The target is ABC-three component system middle component 6 from Mycoplasmopsis primatum, and the binder is a nanobody of 118 residues.

Target sequence: MILPNKYIYLTESYYGLGALILQIIGKKKMTIDVIWEKFKEKYTPDNIYSFPNLQKILCTLIFLFTIKILNVNDKGEIYNENLEFNNL

Starting nanobody: QVQLQESGGGLVQAGGSLRLSCAASGTTDSIKSMGWYRQAPGKERELVAGILLKVIKLYADSVKSRFTISRDNAKNTVYLQMNSLKPEDTAVYYCAALTVLPGMLQYWGQGTQVTVSS

Predicted structure:
């Protein structure tokens, strides 16, 4: 039995989703629950070609952390490491 | 190159609790995520809970507030505390680990049966 879930397929499907997640986060810090709720408010199956399941969200986050775009603080809040923060 | 061994499944009455364990061995330094999936008969395997980078916890909406994932980093072991169990939680529960180098690969355990009787 051959499993078809190779890196090329995962990486290609996650670039678009990664951009949407980064737009939601912007310059803010958010927990995963807040990110997911805002994603579900903004996107529906009608306005996104393939609505992500939880697995796709997990893999996309791993990718963004791996390439050092995202980081997480001690409170479990996720943020874009390369943008200014609005916590002041 | 990652091996996963689950334990802790069984039969429990509705409203009860179980704690699943999954020990990882092998080349565990490359693991970026561990988590639990479940598969009921005739259904697709679904992610139930995951822990990413040892700190970020994700849950399926159907188990949020009832299930808690945790990790013992010294033992490379993740746990799933399952409270307020319902008959619809009946499934084979699989531990999974994701690695990212040299490629993104997912490793699976053999699965453990959880049966919730009404």

The site is mostly helical. The target's helices present nonpolar side chains such as Ile32, Leu54, Leu58, Ile62 and Phe65, along with polar Gln55 and Lys40, while its strands contribute Val72 and Ile78. Numbering runs sequentially along each chain and follows no antibody scheme.

All structures and binding outcomes here are computer predictions, not measurements. Each step mutates the working design, the best so far, and is compared with it. Mutated residues always belong to the binder.

## Step 1: Positions 33, 58 and 99

What follows from Ser33 to Asp, Leu58 to Phe and Thr99 to Asp?

Predicted affinity decreases sharply. The binder's Leu58, in CDR2, starts against target Ile32, Leu54 and Leu58, while Ser33 only grazes the target and Thr99 has no stable contact. The variant cannot be placed reliably. A bulkier ring or the new charges may be responsible.

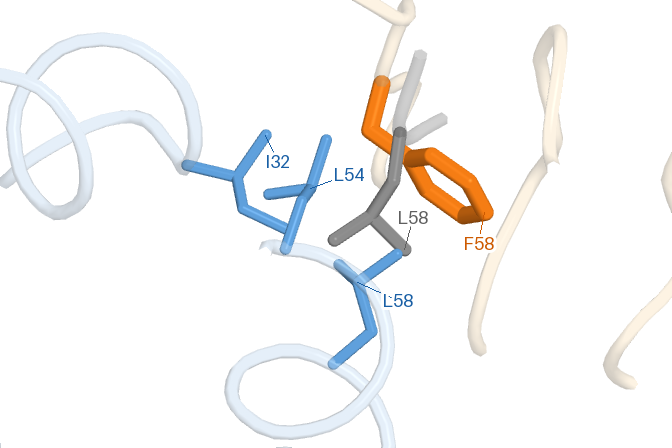
Leu58 to Phe, with the old side chain gray, the new one orange, and target Ile32, Leu54 and Leu58 blue. These views use one predicted model apiece and draw its polar contacts as dashes; the text counts only contacts that most of the models share.

## Step 2: Positions 56, 58, 101 and 103

How do Ile56 to Leu, Leu58 to Phe, Leu101 to Phe and Gly103 to Ala fare?

They bring a large decrease in predicted affinity. Ile56 of CDR2 originally meets target Ile32, Phe65, Val72 and Ile78, whereas both CDR3 positions lack lasting contacts. No dependable binding mode remains, perhaps because positions 56 and 58 need a particular shape as well as nonpolar character.

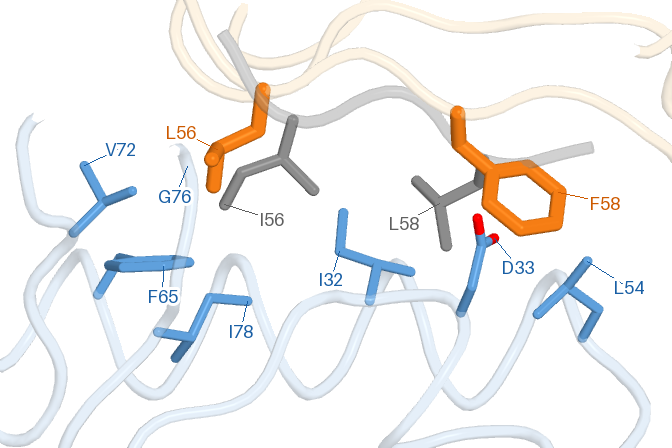
Ile56 to Leu and Leu58 to Phe, with target Ile32, Leu54, Phe65, Val72 and Ile78.

## Step 3: Positions 56, 58 and 98

What about Ile56 to Phe, Leu58 to Met and Leu98 to Val?

Predicted affinity falls steeply. Both CDR2 contacts change shape, and CDR3's Leu98, which rests on target Ile62, is shortened. The resulting complex is too uncertain to show which change matters most.

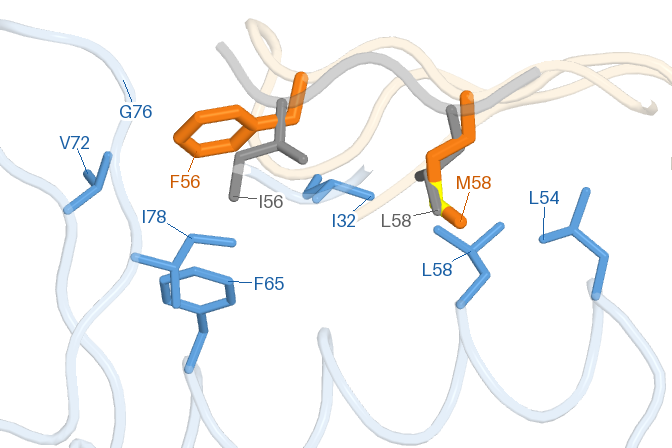
Ile56 to Phe and Leu58 to Met, with target Ile32, Leu54, Leu58 and Phe65.

## Step 4: Position 34

What does Met34 to Ile do alone?

Predicted affinity increases, and Ile34 joins the working design. This CDR1 residue has no consistent contact with the target before or after, so contacts do not explain the gain.

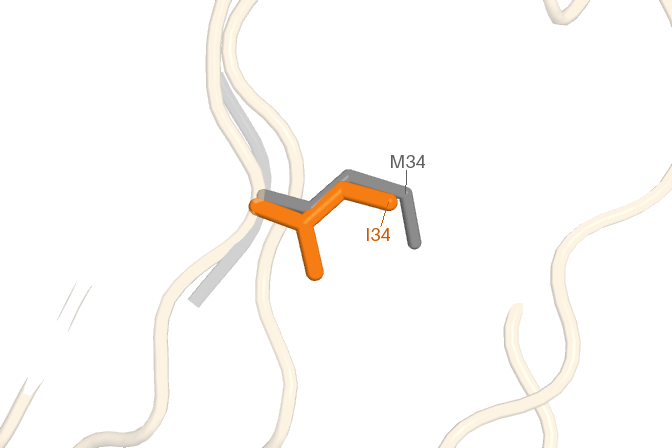
Met34 to Ile, with no target residue near enough to draw.

## Step 5: Positions 30, 53 and 98

What comes of Ser30 to Leu, Leu53 to Met and Leu98 to Met?

The result is an increase in predicted affinity, and all three carry forward. Position 30 in CDR1 stays off the target, and position 53 in CDR2 keeps its contact with target Phe65. Residue 98 shifts from target Leu58 and Ile62 to Cys59 and Ile62. Flexible methionine may suit this helix, but its contribution is not isolated.

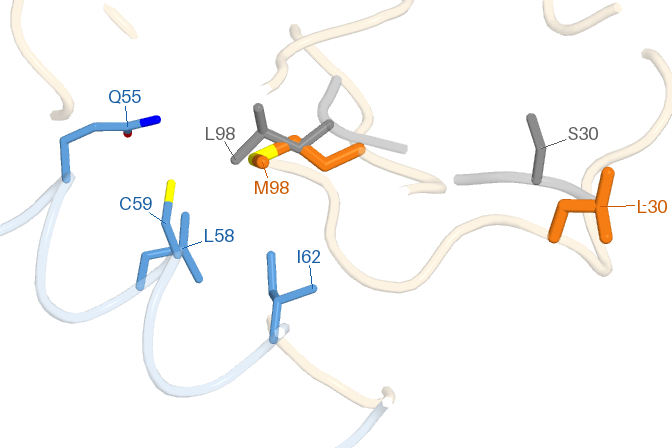
Leu98 to Met and Ser30 to Leu, with target Gln55, Leu58, Cys59 and Ile62.

## Step 6: Positions 55, 59 and 102

How does the design respond to Val55 to Thr, Tyr59 to Trp and Pro102 to Tyr?

Its predicted affinity decreases. In CDR2, Val55 sits against target Val72, which the more polar threonine only brushes, and position 59 stays marginal. Tyr102 loses proline's contacts with target Tyr14 and Phe63, and binder Met98 leaves target Cys59. Any of these losses could contribute.

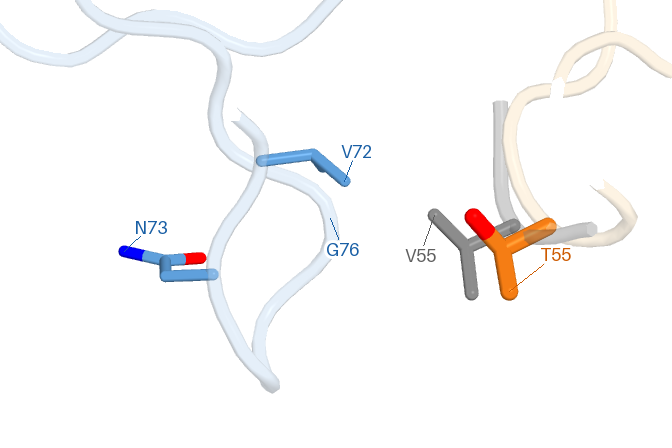
Val55 to Thr, with target Val72, Asn73 and Gly76.

## Step 7: Positions 33, 58, 59 and 103

What happens with Ser33 to Ile, Leu58 to Glu, Tyr59 to Trp and Gly103 to Asp?

Predicted affinity decreases greatly, and the binder's placement becomes uncertain. Glutamate puts a charge where leucine meets target Ile32 and Leu54, which is probably costly. Replacing Gly103 may also disturb its backbone hydrogen bond to target Tyr14.

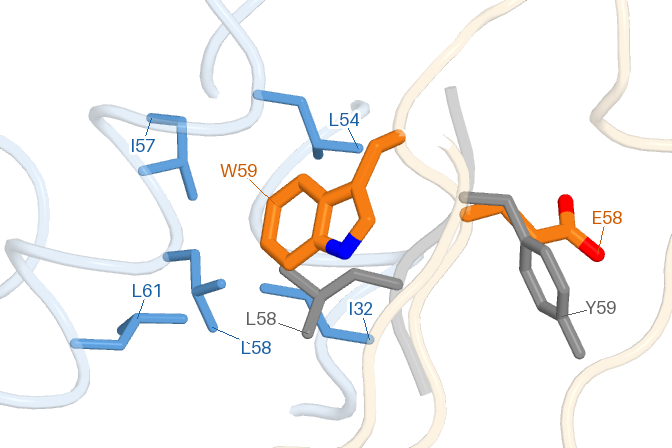
Leu58 to Glu and Tyr59 to Trp, overlaid on the earlier pose with target Ile32, Leu54 and Leu58.

## Step 8: Positions 53, 55, 56 and 59

Where do Met53 to Asp, Val55 to Leu, Ile56 to Val and Tyr59 to Arg lead?

They lead to a steep decrease in predicted affinity. Target Phe65 loses two close partners: Asp53 hardly reaches it, and the shorter Val56 retains only target Ile32, Val72 and Ile78. Leu55 still meets target Val72, and Arg59 is peripheral. Uncovering the aromatic ring plausibly outweighs a contact gained between binder Leu58 and target Leu58.

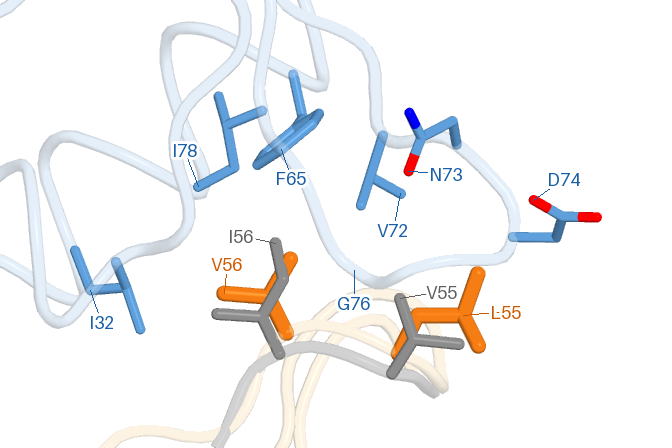
Ile56 to Val and Val55 to Leu, with target Ile32, Phe65, Val72 and Ile78.

## Step 9: Position 102

What is the effect of Pro102 to Lys?

Predicted affinity is essentially unchanged, and proline stays. Lysine gives up the contacts with target Tyr14 and Phe63, which suggests that they contribute little.

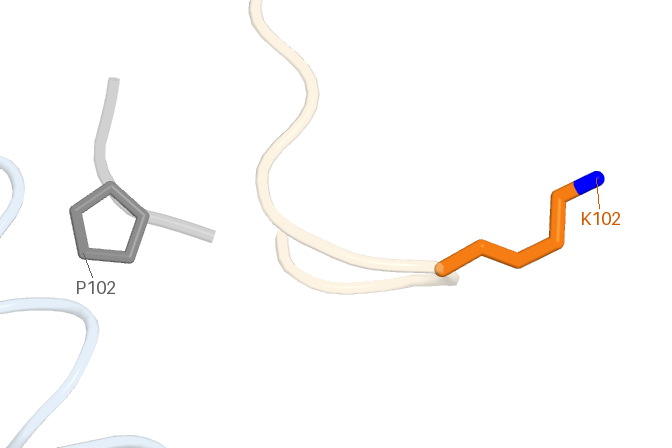
Pro102 to Lys, with the old binder overlaid on the new pose and no target residue near enough to draw.

## Step 10: Positions 53, 56, 58 and 59

How do Met53 to Leu, Ile56 to Arg, Leu58 to His and Tyr59 to Lys work out?

A large decrease in predicted affinity follows, with no trustworthy arrangement of the complex. Ile56 and Leu58 cover the nonpolar surface around target Ile32, so charged arginine and polar histidine are the likeliest causes.

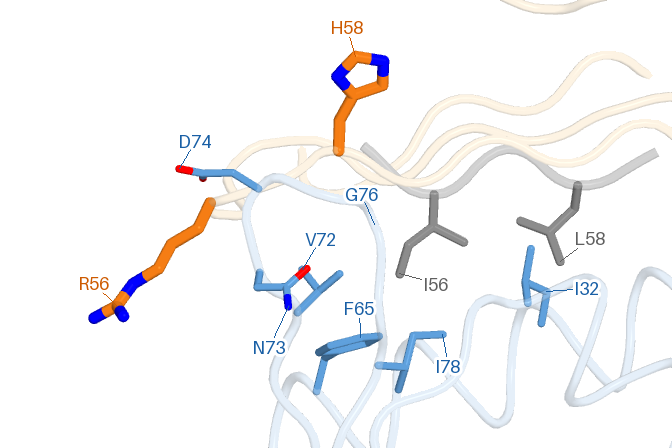
Ile56 to Arg and Leu58 to His, overlaid on the earlier pose with target Ile32, Phe65, Val72 and Ile78.

## Step 11: Positions 53, 59, 98 and 102

What if Met53 to Leu and Tyr59 to Lys come with Met98 to Tyr and Pro102 to Tyr?

Predicted affinity increases, and all four enter the working design. Tyr98 keeps methionine's contacts with target Cys59 and Ile62, adds target Leu58 and hydrogen bonds to target Gln55. A ring tipped with a hydroxyl seems well matched to this partly polar patch, though no variant tests it alone.

Leu53 still lies on target Phe65, Lys59 skims target Leu54, and Tyr102 loses proline's contacts. Elsewhere, binder Leu58 regains target Leu58, while binder Lys32 leaves target Ile62.

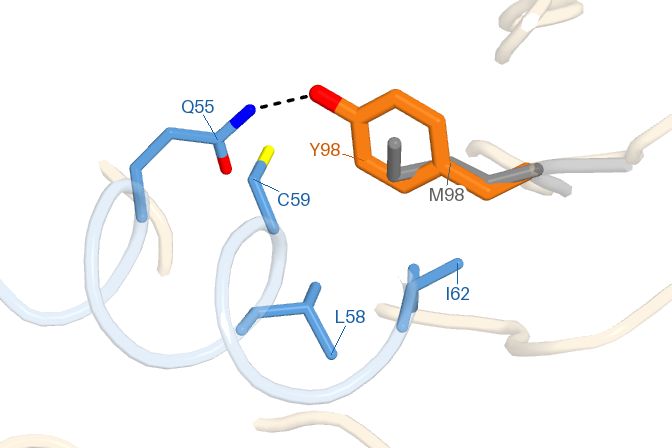
Met98 to Tyr, with target Gln55, Leu58, Cys59 and Ile62.

## Step 12: Positions 56, 58 and 59

What do Ile56 to Ser, Leu58 to Lys and Lys59 to Glu bring?

Predicted affinity drops sharply, and no reliable complex emerges. Small, polar serine probably cannot fill isoleucine's place among target Ile32, Phe65, Val72 and Ile78, and Lys58 would bring a charge to the nonpolar surface alongside.

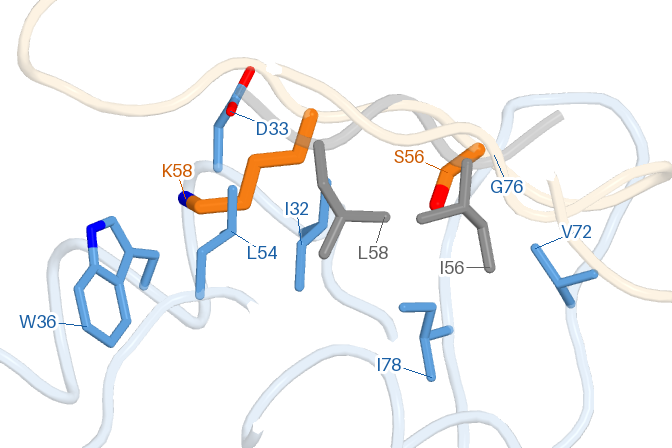
Leu58 to Lys and Ile56 to Ser, overlaid on the earlier pose with target Ile32, Leu54, Val72 and Ile78.

## Step 13: Positions 33, 52 and 104

How do Ser33 to Val, Leu52 to Ile and Met104 to Phe affect the design?

They greatly decrease predicted affinity. Val33 draws closer to target Leu58 and Ile62, and Ile52 preserves contacts with target Leu58, Leu61 and Phe65. In CDR3, however, Phe104 loses methionine's hold on target Tyr14, Cys59 and Ile62, and binder Tyr98 also loses Cys59. The rigid ring may not fit where a flexible chain does.

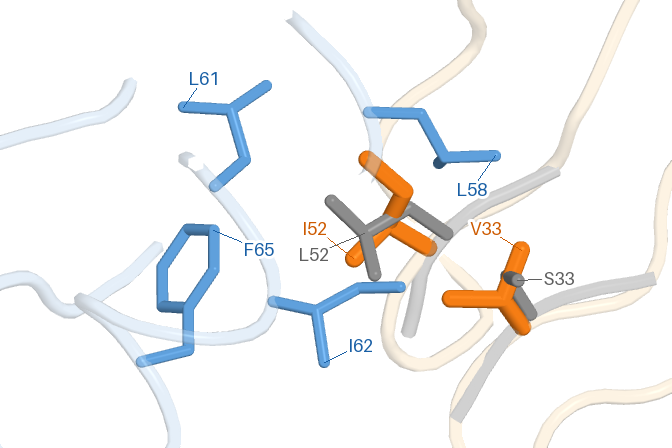
Leu52 to Ile and Ser33 to Val, with target Leu58, Leu61, Ile62 and Phe65.

## Step 14: Positions 57, 59 and 104

What results from Lys57 to Arg, Lys59 to Tyr and Met104 to Ile?

Predicted affinity decreases. Positions 57 and 59 remain at the fringe of the interface, while Ile104 keeps target Ile62 but loses Tyr14 and Cys59. Its shorter, branched chain may lack the necessary reach, and a new contact between binder Val100 and target Thr66 does not compensate.

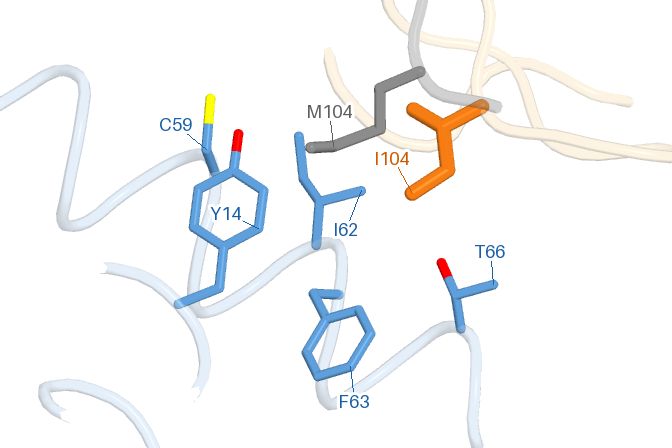
Met104 to Ile, with target Tyr14, Cys59, Ile62 and Thr66.

## Step 15: Positions 30, 59, 101 and 104

And when Lys59 to Tyr and Met104 to Ile accompany Leu30 to Ser and Leu101 to Gly?

Here too, predicted affinity decreases. Positions 30 and 101 stay clear of the target, and 59 remains marginal. Ile104 reaches target Cys59 and Ile62 but again misses Tyr14. Binder Tyr98 loses its hydrogen bond to target Gln55, although binder Leu47 now touches that residue. Either loss may matter.

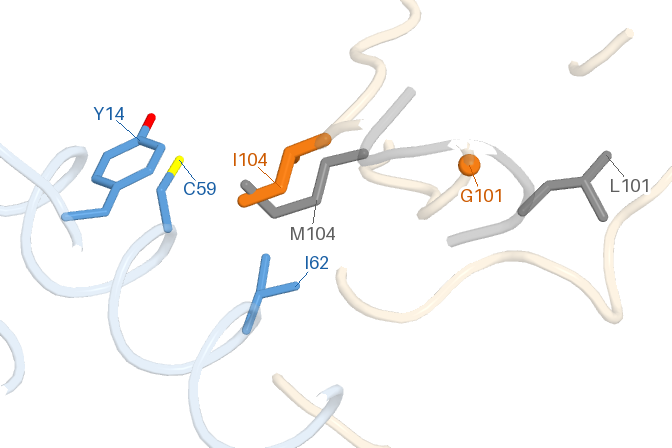
Met104 to Ile and Leu101 to Gly, with target Tyr14, Cys59 and Ile62.

## Step 16: Position 59

How does Lys59 to Ile fare alone?

Predicted affinity holds about level, so lysine stays. Both side chains only graze target Leu54, which may be why charge makes little difference.

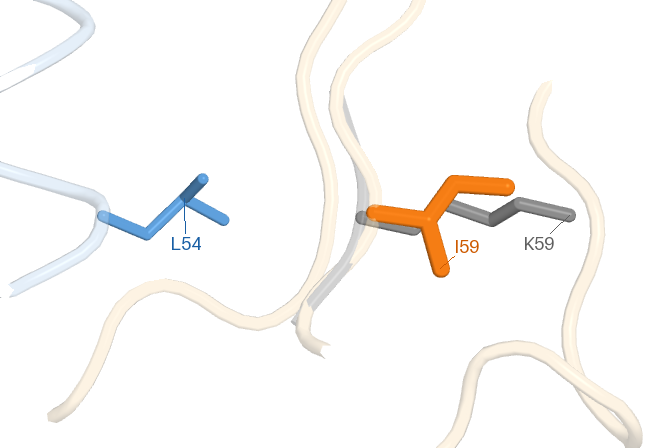
Lys59 to Ile, with target Leu54.

## Step 17: Positions 55, 57, 100 and 104

What follows Val55 to Leu, Lys57 to Ser, Val100 to Ile and Met104 to Arg?

There is a large decrease in predicted affinity. Leu55 maintains contact with target Val72, and positions 57 and 100 remain peripheral. Arg104 no longer engages target Tyr14, Cys59 or Ile62, suggesting that a long chain cannot replace methionine if it ends in a charge.

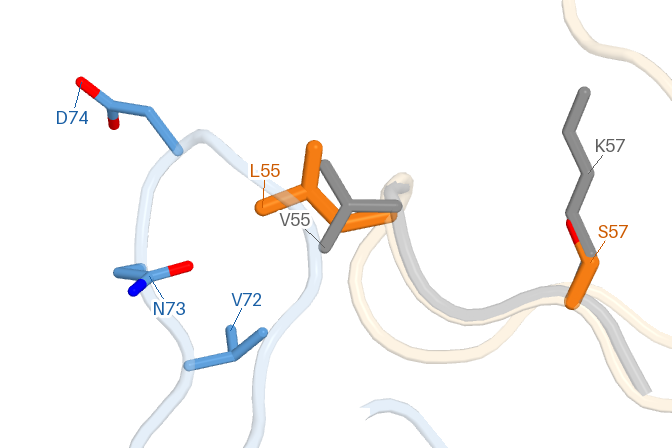
Val55 to Leu and Lys57 to Ser, with target Val72, Asn73 and Asp74.

## Step 18: Positions 52, 55 and 98

What do Leu52 to Lys, Val55 to Ile and Tyr98 to Ile do?

Predicted affinity decreases steeply, and the binder has no well-defined position. Lysine would face the nonpolar target Leu58, Leu61 and Phe65, and Ile98 cannot make tyrosine's hydrogen bond to target Gln55. Both seem likelier causes than the modest enlargement beside target Val72.

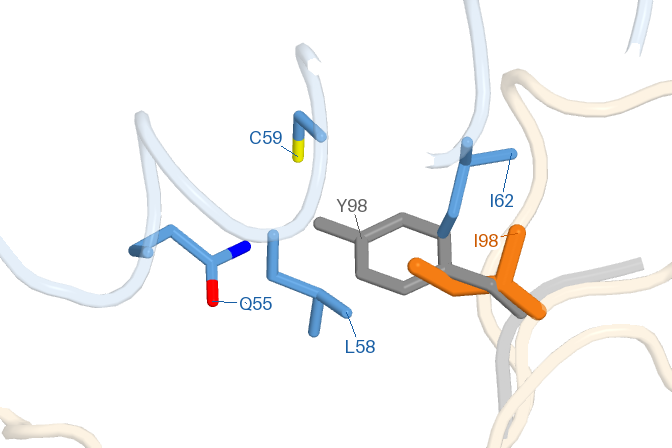
Tyr98 to Ile, overlaid on the earlier pose with target Gln55, Leu58, Cys59 and Ile62.

## The design and its interface

The best design is the one from step 11, with predicted affinity far above the start and an interface modelled with moderate confidence. Its net mutations are Ser30 to Leu, Met34 to Ile, Tyr59 to Lys, Leu98 to Tyr and Pro102 to Tyr.

Final nanobody: QVQLQESGGGLVQAGGSLRLSCAASGTTDLIKSIGWYRQAPGKERELVAGILLKVIKLKADSVKSRFTISRDNAKNTVYLQMNSLKPEDTAVYYCAAYTVLYGMLQYWGQGTQVTVSS

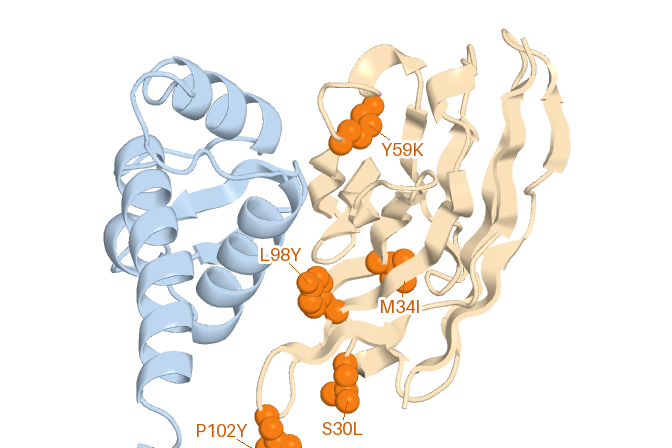
The final complex, with the target pale blue, the binder pale orange and side chains that differ from the start as orange spheres.

The predictions favor an aliphatic CDR2 face: Leu52 and Leu53 around target Phe65, Val55 on target Val72, and Ile56 and Leu58 around target Ile32. In CDR3, they favor Tyr98, which combines nonpolar contact with a hydrogen bond to target Gln55, and flexible Met104 across target Tyr14, Cys59 and Ile62. Ile34 helps without direct contact. The framework, never mutated here, supplies a hydrogen bond from Tyr37 to target Gln55, nonpolar contacts from Leu47, and a salt bridge from Asp61 to target Lys40.

Binder positions 59 and 102 tolerate the single mutations tried. By contrast, every variant altering Leu52, Ile56, Leu58 or Met104 has lower predicted affinity, although each carries other mutations too. The predictions therefore favor keeping those four side chains, avoiding charge there, and treating even nonpolar changes of shape with caution.